An arginine on a helix, about one turn from a phenylalanine and a methionine, was the most distinctive residue of this site, offering both a positive charge and a long side chain to lie against. The target was a phosphate ABC transporter substrate-binding protein from Verrucomicrobiota, possibly a single domain of it.

Target sequence: MKKFFLHVALIALASGLCTSLHAEPVLAAHPGLKEKNLDADDMKAVLLGKRVTLGDTRVIIIIAKTGDAQEAFLKDHVGMTTSQFQTHWRRLFMTGGGSAPKVVETEADACKLAAETPGAITVADSAAVTNGLISLGK

Starting minibinder, 85 residues: MPMSRQERLDEMMRRARREFRRLLRSGDERRLRDYLRRFGVTDREFENFRRHYRRERRGGLSEEEFNNLWNVEENFFRDKLRRLL

Predicted structure:
């Protein structure tokens, strides 16, 4: 009886702790952006600059130079490292194919700038969405 | 002890950052174009850069504005300078 209760409690605690400690990367946006719930193809098109507007709003890409959430998201959704993604957006900008990206040091800096910038999109830890950002997808 | 390859690259990057900042702050767009041309920036690409740069300068060039511009260009400069080692 007592051993059965202990095994059940340990399993419940381990499950709860694992899910709470590992936030997922998401595509986050300024809360004024009206279009939401992008599918994978739409997120990829926006991230690659093939789609430069969402609704009536011109997209501004904010890139953090470092960050595990951004690195994982870009690898999974567009098959790029963060460095390759920065190079891609610089080239789009320099050749006239897209807006100039904003490049900041950290994911926290990217989230702060995105919350202040209408039309901004960045990749962030899902925990950062409560800081005045909305999620477009994961 | 001679500097490592990485230490030489880091020094070249610091010098490039200082020169880029100096040329931007000078307002001498011809010298900035000539500087960037040495790294392979075409005149058409420079025109796109110049239009963006002018929009960012409407309130003057702050340290934050320069850092954002440098962050955009940093990997480009690093790749070009690495080839000189």
């Amino acid at each position: 009886m007592k051993k059965f209760f202990l095994h059940v409690a340990l399993i419940a605690l381990a499950s709860g702790l694992c899910t709470s400690l590992h936030a997922e990367p998401v595509l986050a946006a300024h809360p004024g952006l009206k279009e939401k719930n992008l599918d994978a193809d739409d997120m990829k098109a926006v991230l690659l600059g093939k789609r430069v507007t969402l609704g009536d709003t011109r997209v501004i890409i904010i890139i953090a130079k470092t960050g595990d959430a951004q690195e994982a998201f870009l690898k999974d959704h567009v098959g790029m490292t963060t460095s390759q993604f920065q190079t891609h957006w610089r080239r789009l900008f320099m050749t006239g194919g897209g807006s100039a990206p904003k490049v900041v040091e950290t994911e926290a800096d990217a989230c702060k700038l995105a919350a202040e910038t209408p039309g901004a999109i960045t990749v962030a830890d899902s925990a950062a969405v409560t800081n005045g950002l909305i999620s477009l997808g994961k | 002890m001679p500097m490592s390859r990485q230490e030489r690259l880091d020094e070249m990057m610091r010098r490039a950052r200082r020169e880029f900042r100096r040329l931007l702050r000078s307002g001498d767009e011809r010298r900035l174009r000539d500087y960037l041309r040495r790294f392979g920036v075409t005149d058409r690409e420079f025109e796109n850069f110049r239009r963006h740069y002018r929009r960012e300068r409407r309130g003057g060039l702050s340290e934050e504005e320069f850092n954002n511009l440098w962050n955009v260009e940093e990997n480009f400069f690093r790749d070009k300078l690495r080839r000189l080692l």

The binder met that arginine, Arg90, with Val72, Glu73 and Phe76 of its fourth helix, a helix that also reached the target's Lys65, Ser83 and Val103. Its third helix and the nearby loop residue Val41 covered the target's Phe93 and Met94. All structures and effects were computed rather than measured, with each outcome drawn from a comparison of predicted interfaces. The parent sequence for each mutant was the best design up to that point.

## Mutant 1

R44I+E45I+V72W made predicted binding far weaker. In the parent sequence, Glu45 rested on the target's Met94, Arg44 grazed it, and Val72 sat among the target's Arg90, Pro101 and Val103. The mutant could not be placed reliably, so its contacts were unknown. Tryptophan may have been too bulky, though the isoleucines could also have contributed.

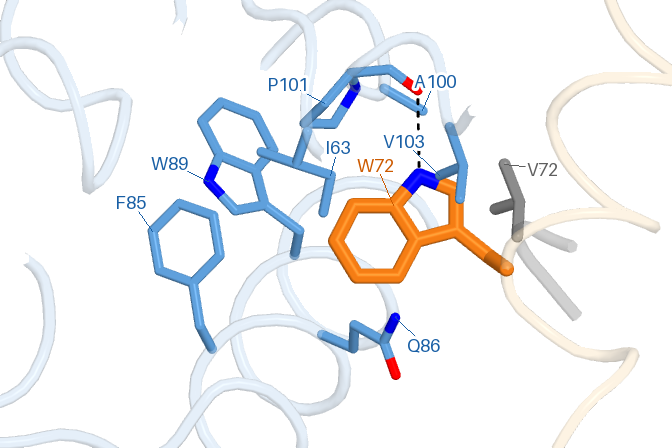
V72W is shown with the old side chain gray, the new one orange, and target residues including Trp89, Pro101 and Val103 blue. Dashes in these pictures mark polar contacts in a single prediction; only those that persist from model to model count as bonds in the text.

## Mutant 2

With N48M+H52Y+N75L, computed binding went down sharply. The binder's Asn48 had hydrogen-bonded to the backbone of target Met94, and its Asn75 to target Ser83, while its His52 lay against target Phe93 and Ala100. The edits removed both amides and enlarged the ring, but no dependable complex emerged to show which change mattered.

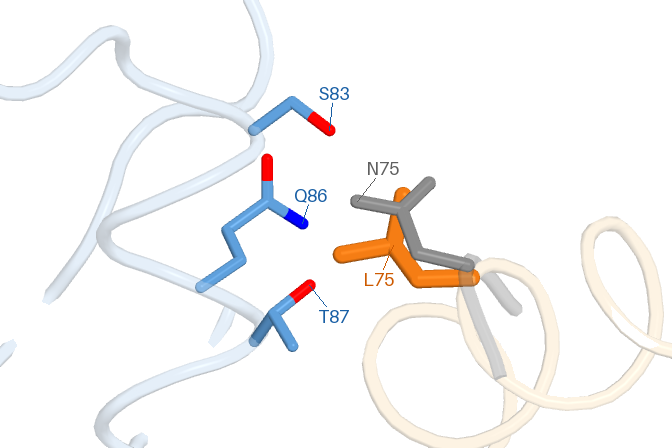
N75L is overlaid on the parent pose beside the target's Ser83, Gln86 and Thr87.

## Mutant 3

E45P+F49Y+E73H was predicted to destabilize the complex severely. Binder Glu45 and Phe49 had covered target Met94, and binder Glu73 had formed a salt bridge with target Arg90. Proline could have disturbed the third helix, or the tyrosine hydroxyl could have suited the nonpolar patch poorly, but the mutant's position was too uncertain to tell.

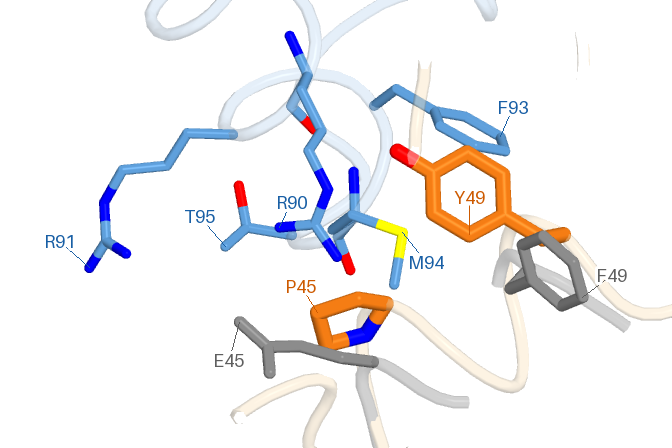
F49Y and E45P are laid onto the parent pose near the target's Arg90, Phe93 and Met94.

## Mutant 4

The modelled interaction got much weaker with L61M+E65R+N75D. Of the three binder residues replaced, only Asn75 had a steady partner, the target's Ser83. Aspartate may have been costly because it brought a charge beside neutral residues, although no trustworthy pose was available to support this.

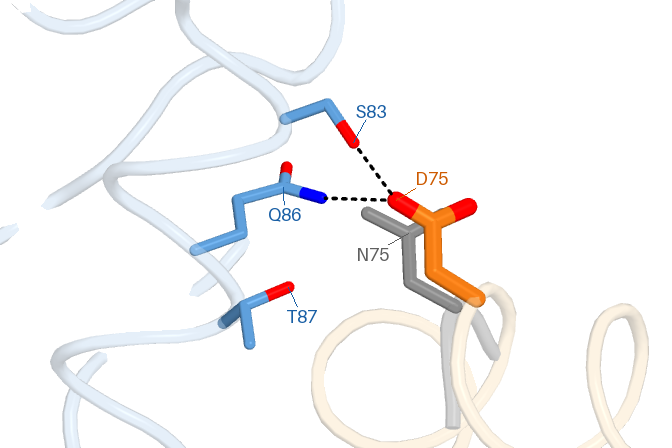
N75D appears with the target's Ser83, Gln86 and Thr87.

## Mutant 5

The N48H+N71Y+E73D mutant was predicted to bind far more weakly, and its placement was unresolved. Binder Asn48 and Asn71 had hydrogen-bonded to the target backbone at Met94 and Val103, respectively. Such bonds need precise geometry, which the rings may not have reproduced. Aspartate also shortened the binder's reach toward target Arg90.

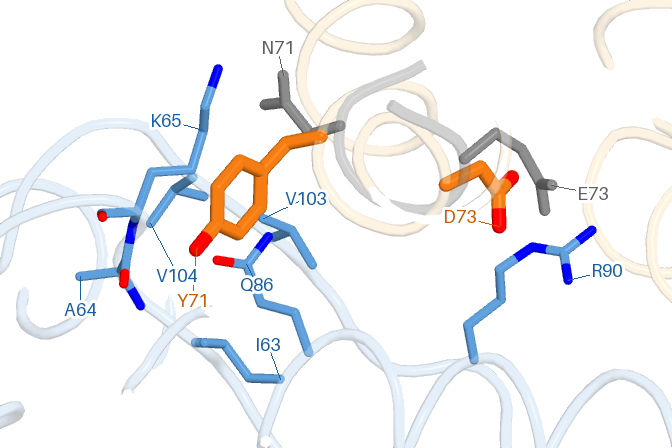
N71Y and E73D are superimposed on the parent pose with the target's Lys65, Arg90 and Val103.

## Mutant 6

E45V+V72Y lowered computed binding steeply and left no convincing pose. As in mutant 1, a β-branched residue replaced the glutamate on target Met94, and a large aromatic replaced the valine beside target Pro101. A less stable helix and crowding were both plausible causes, and this pairing could not separate them.

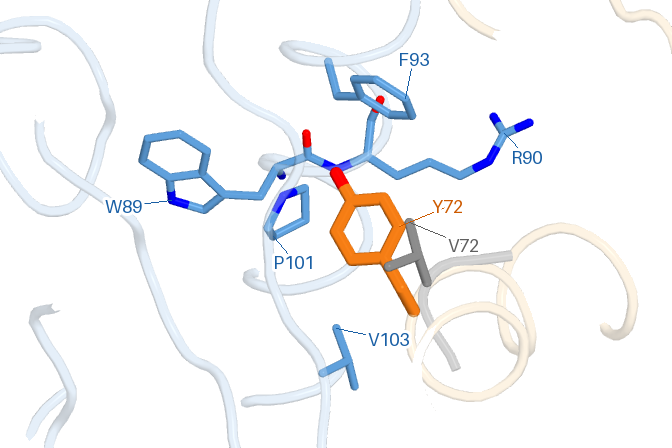
V72Y is set on the parent pose among the target's Arg90, Phe93, Pro101 and Val103.

## Mutant 7

For N68S+N71S+E74Q, predicted binding was much weaker. Binder Asn68 had only brushed the target strand at Val103 and Val104, whereas binder Asn71 bonded to its backbone and binder Glu74 paired with target Lys65. The new contacts could not be established, but serine at 71 may have fallen short, and glutamine lacked the charge for a salt bridge.

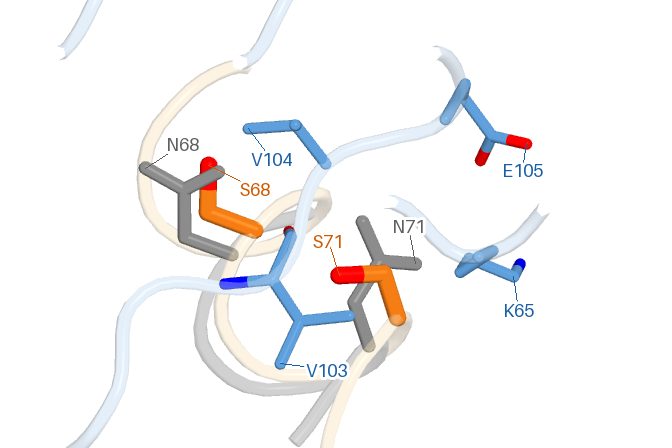
N71S and N68S are overlaid on the parent pose by the target's Lys65, Val103 and Val104.

## Mutant 8

With L61F+V72L+F76H, the modelled interaction got stronger, and all three edits entered the parent sequence. Binder Leu72 kept valine's contacts with target Arg90, Pro101 and Val103 and also reached Phe93. Binder His76 lay against target Arg90 as phenylalanine had, while adding a hydrogen bond to it. The binder's Phe61, like the leucine before it, had no lasting contact.

Elsewhere, binder Asn68 gained a hydrogen bond to the backbone of target Pro101, binder Asn48 met target Gly96, and binder Asn75 lost its bond to target Ser83. Fuller nonpolar packing and a polar ring beside the arginine probably helped, though no single edit could be credited.

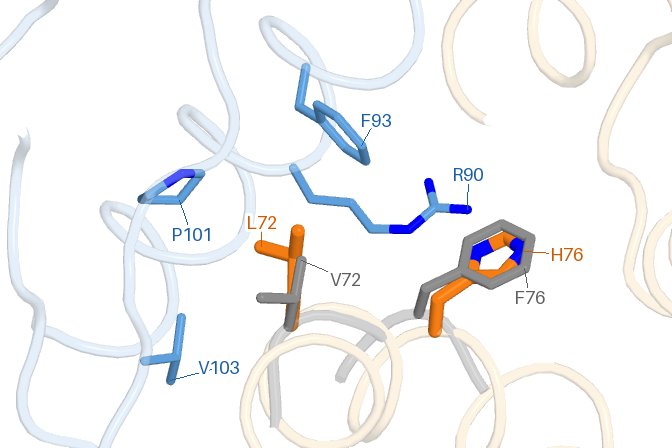
V72L and F76H are shown with the target's Arg90, Phe93, Pro101 and Val103.

## Mutant 9

N48Y+H52L+N68V was predicted to destabilize the complex greatly, with no settled arrangement of the chains. In the new parent sequence, Asn68 bonded to the target backbone at Pro101 and Val103, and Asn48 did so at Met94. Losing these amides was a likely cause, although the binder also gave up the His52 ring that had rested on target Phe93.

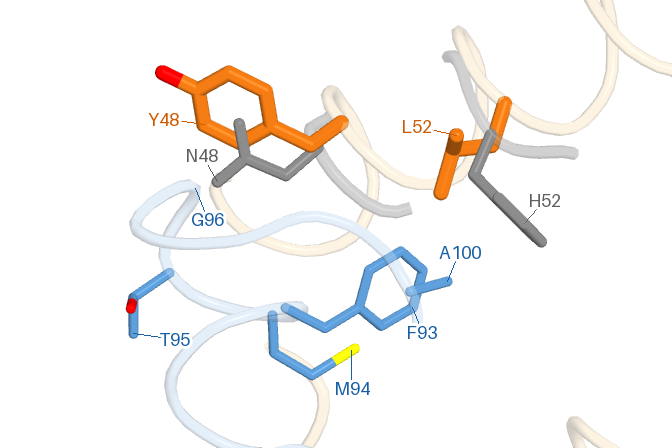
N48Y and H52L are placed on the parent pose near the target's Phe93, Met94 and Ala100.

## Mutant 10

Computed binding fell a long way with E74D+H76Y. Binder Glu74 had formed a salt bridge with target Lys65, and binder His76 a hydrogen bond with target Arg90. The edits preserved a charge and a ring but changed their reach, which may have spoiled either contact. The predicted structure was too doubtful to decide.

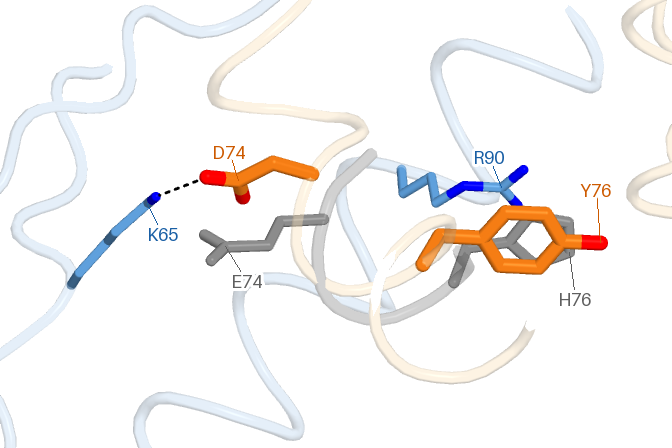
E74D and H76Y appear with the target's Lys65 and Arg90.

## Mutant 11

E45K+E73D made the modelled interaction far weaker and gave no reliable binding mode. The first edit reversed the charge of a residue lying on target Met94, and the second shortened the acid paired with target Arg90. Added positive charge near that helix, or poorer packing along the arginine, could have been responsible.

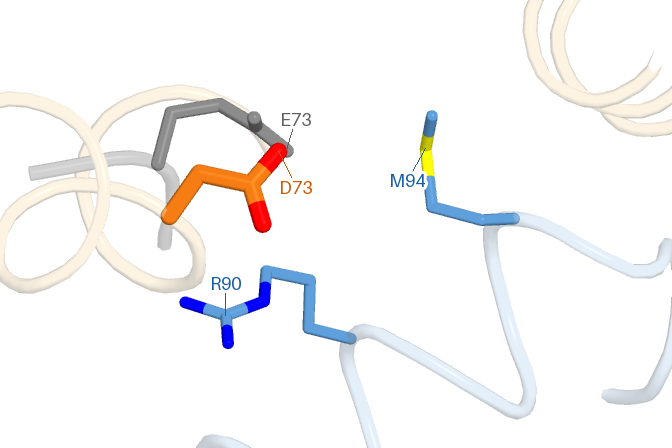
E73D is drawn with the target's Arg90 and Met94.

## Mutant 12

Predicted binding was far weaker for N48L+E74Q, whose interface could not be defined. Both edits roughly preserved size, but leucine could not hydrogen-bond to the backbone of target Met94, and glutamine could not form an ion pair with target Lys65. This suggested that at least one of those polar contacts mattered.

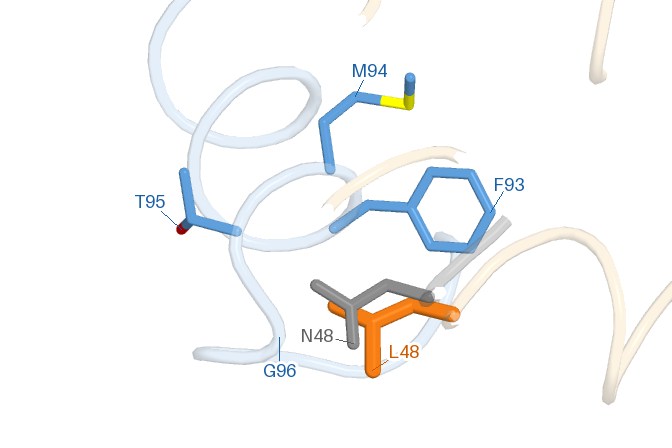
N48L is laid onto the parent pose beside target residues Phe93 through Gly96.

## Mutant 13

The N48K+N68K+E73D mutant was predicted to bind much more weakly. Two binder asparagines that had bonded to the target backbone became lysines, and the acid facing target Arg90 was shortened. Lost hydrogen bonds and repulsion from target Lys102 were reasonable explanations, but there was no credible pose to check them against.

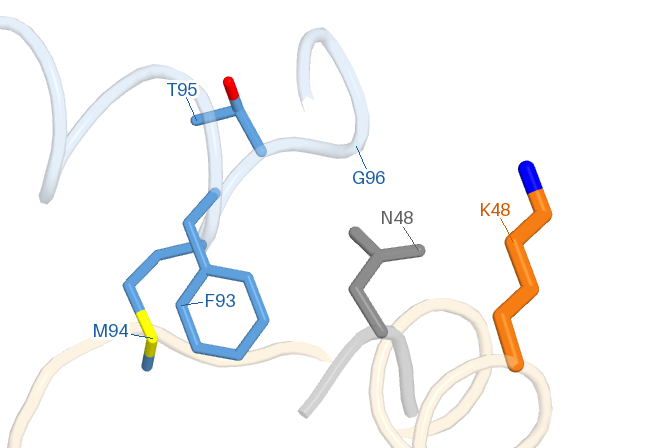
N48K is superimposed on the parent pose near the target's Met94, Thr95 and Gly96.

## Mutant 14

N48E+F49Y+L72K sent computed binding down sharply and left the binder's location uncertain. Its Phe49 and Leu72 had both touched target Phe93, so a hydroxyl and a charge probably suited these sites poorly, especially with target Arg90 nearby. Glutamate at binder position 48 also lacked asparagine's hydrogen-bond donor.

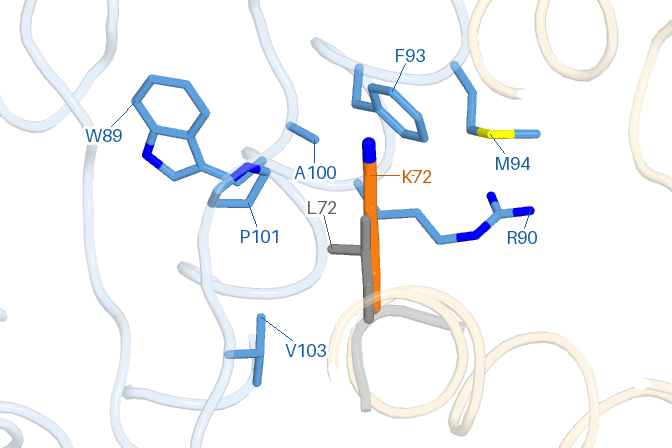
L72K is overlaid on the parent pose among the target's Arg90, Phe93, Pro101 and Val103.

## Mutant 15

The modelled interaction got much weaker with E45F+N71A+H76Q. Alanine removed the binder amide that had bonded to target Lys65 and Val103, glutamine replaced the ring on target Arg90, and phenylalanine added bulk beside target Met94. With no dependable structure, the loss could not be divided among them.

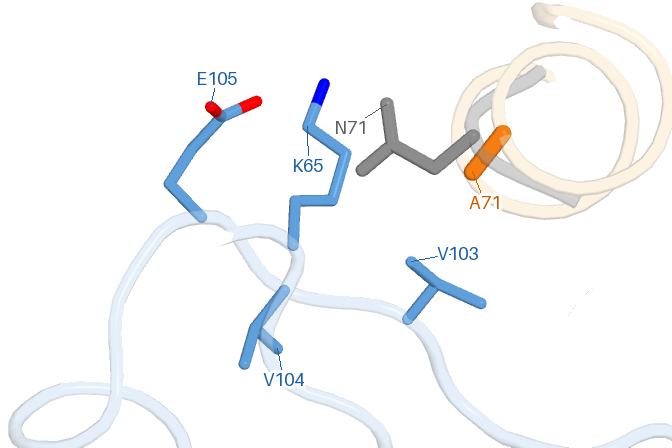
N71A is shown with the target's Lys65, Val103, Val104 and Glu105.

## Mutant 16

The E73H+N75L mutant was predicted to bind more tightly and became the parent sequence. Binder His73 stayed against target Arg90 despite losing the salt bridge. Binder Leu75 settled onto target Ser83 and Gln86, which asparagine had only skimmed, and binder Asn48 gained packing against target Met94.

Closer packing may have outweighed the lost ion pair. Each edit had appeared before, in mutant 2 or 3, so those losses probably reflected the accompanying edits or the earlier parent sequence.

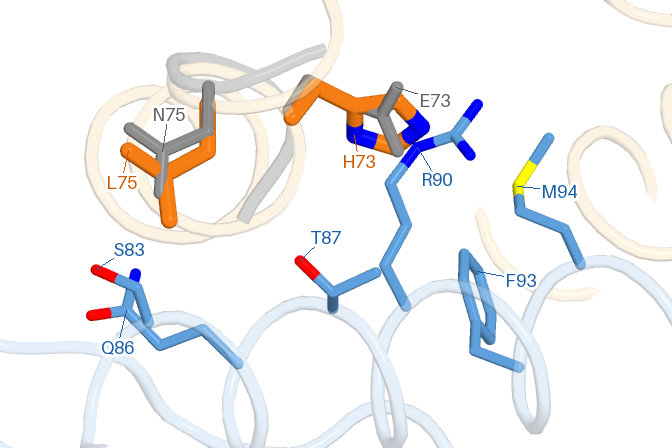
E73H and N75L appear with target residues including Ser83, Gln86 and Arg90.

## Mutant 17

V41F+L72F made predicted binding far weaker. Binder Phe41 touched target Met94 as valine had, and binder Phe72 added target Trp89 and Ala100 to leucine's partners. Binder Arg44 also gained a bond to the backbone of target Thr95. However, binder Phe49 came away from target Phe93 and Met94, and binder Asn68 lost its bond to target Pro101. The larger rings seemed to have displaced more useful contacts.

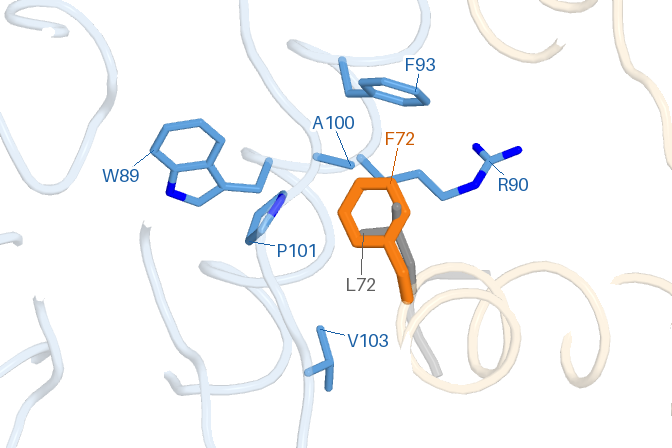
L72F is drawn among the target's Trp89, Arg90, Phe93, Ala100, Pro101 and Val103.

## Mutant 18

With Y53F+N68D+H76Y, computed binding went down. Binder Phe53 newly reached target Phe93, while binder Asp68 exchanged its backbone hydrogen bonds for a salt bridge with target Lys102. Binder Tyr76 stayed on target Arg90 without histidine's hydrogen bond. Binder Asn48 gained a bond to the backbone of target Thr95 but lost its packing on Met94, and binder Leu72 left target Val103. The new contacts apparently did not repay those lost.

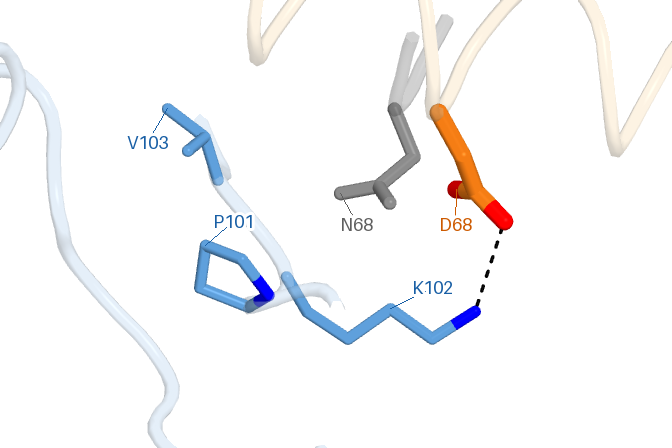
N68D is shown with the target's Pro101, Lys102 and Val103.

## The resulting design

Mutant 16 was the best design overall. It carried L61F+V72L+E73H+N75L+F76H and was predicted to bind far more tightly than the starting minibinder.

Final sequence: MPMSRQERLDEMMRRARREFRRLLRSGDERRLRDYLRRFGVTDREFENFRRHYRRERRGGFSEEEFNNLWNLHELHFRDKLRRLL

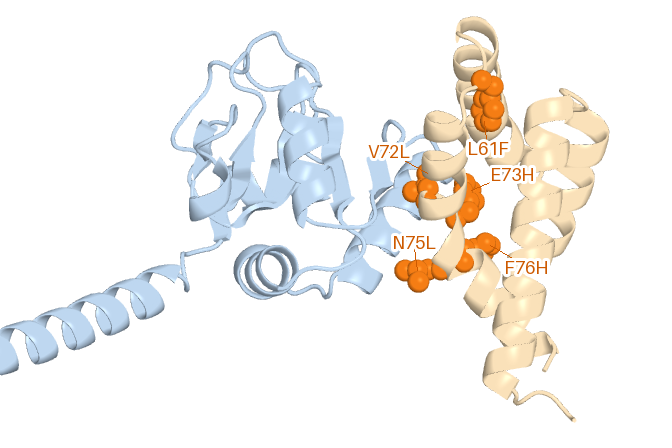
The final complex is shown with the target pale blue, the binder pale orange, and side chains that differ from the start as orange spheres.

The predictions favored a binder that surrounded target Arg90 with Leu72, His73 and His76, and a salt bridge from position 73 was dispensable. Leucine suited binder position 72, between the target's Phe93, Pro101 and Val103, and position 75, against its Ser83 and Gln86. The favored binder also kept asparagines at 48, 68 and 71 to bond with the target backbone, Glu74 to pair with target Lys65, and Val41, Glu45, Phe49 and His52 to cover the target's Phe93 and Met94.

Because edits always came in groups, the warnings were less certain for any one position. The predictions disfavored mutants with an aromatic or lysine at binder position 72, aspartate at 73, a shorter or neutral side chain at 74, tyrosine at 49 or 76, or any of the tested replacements for Glu45 and the asparagines that held the target's backbone.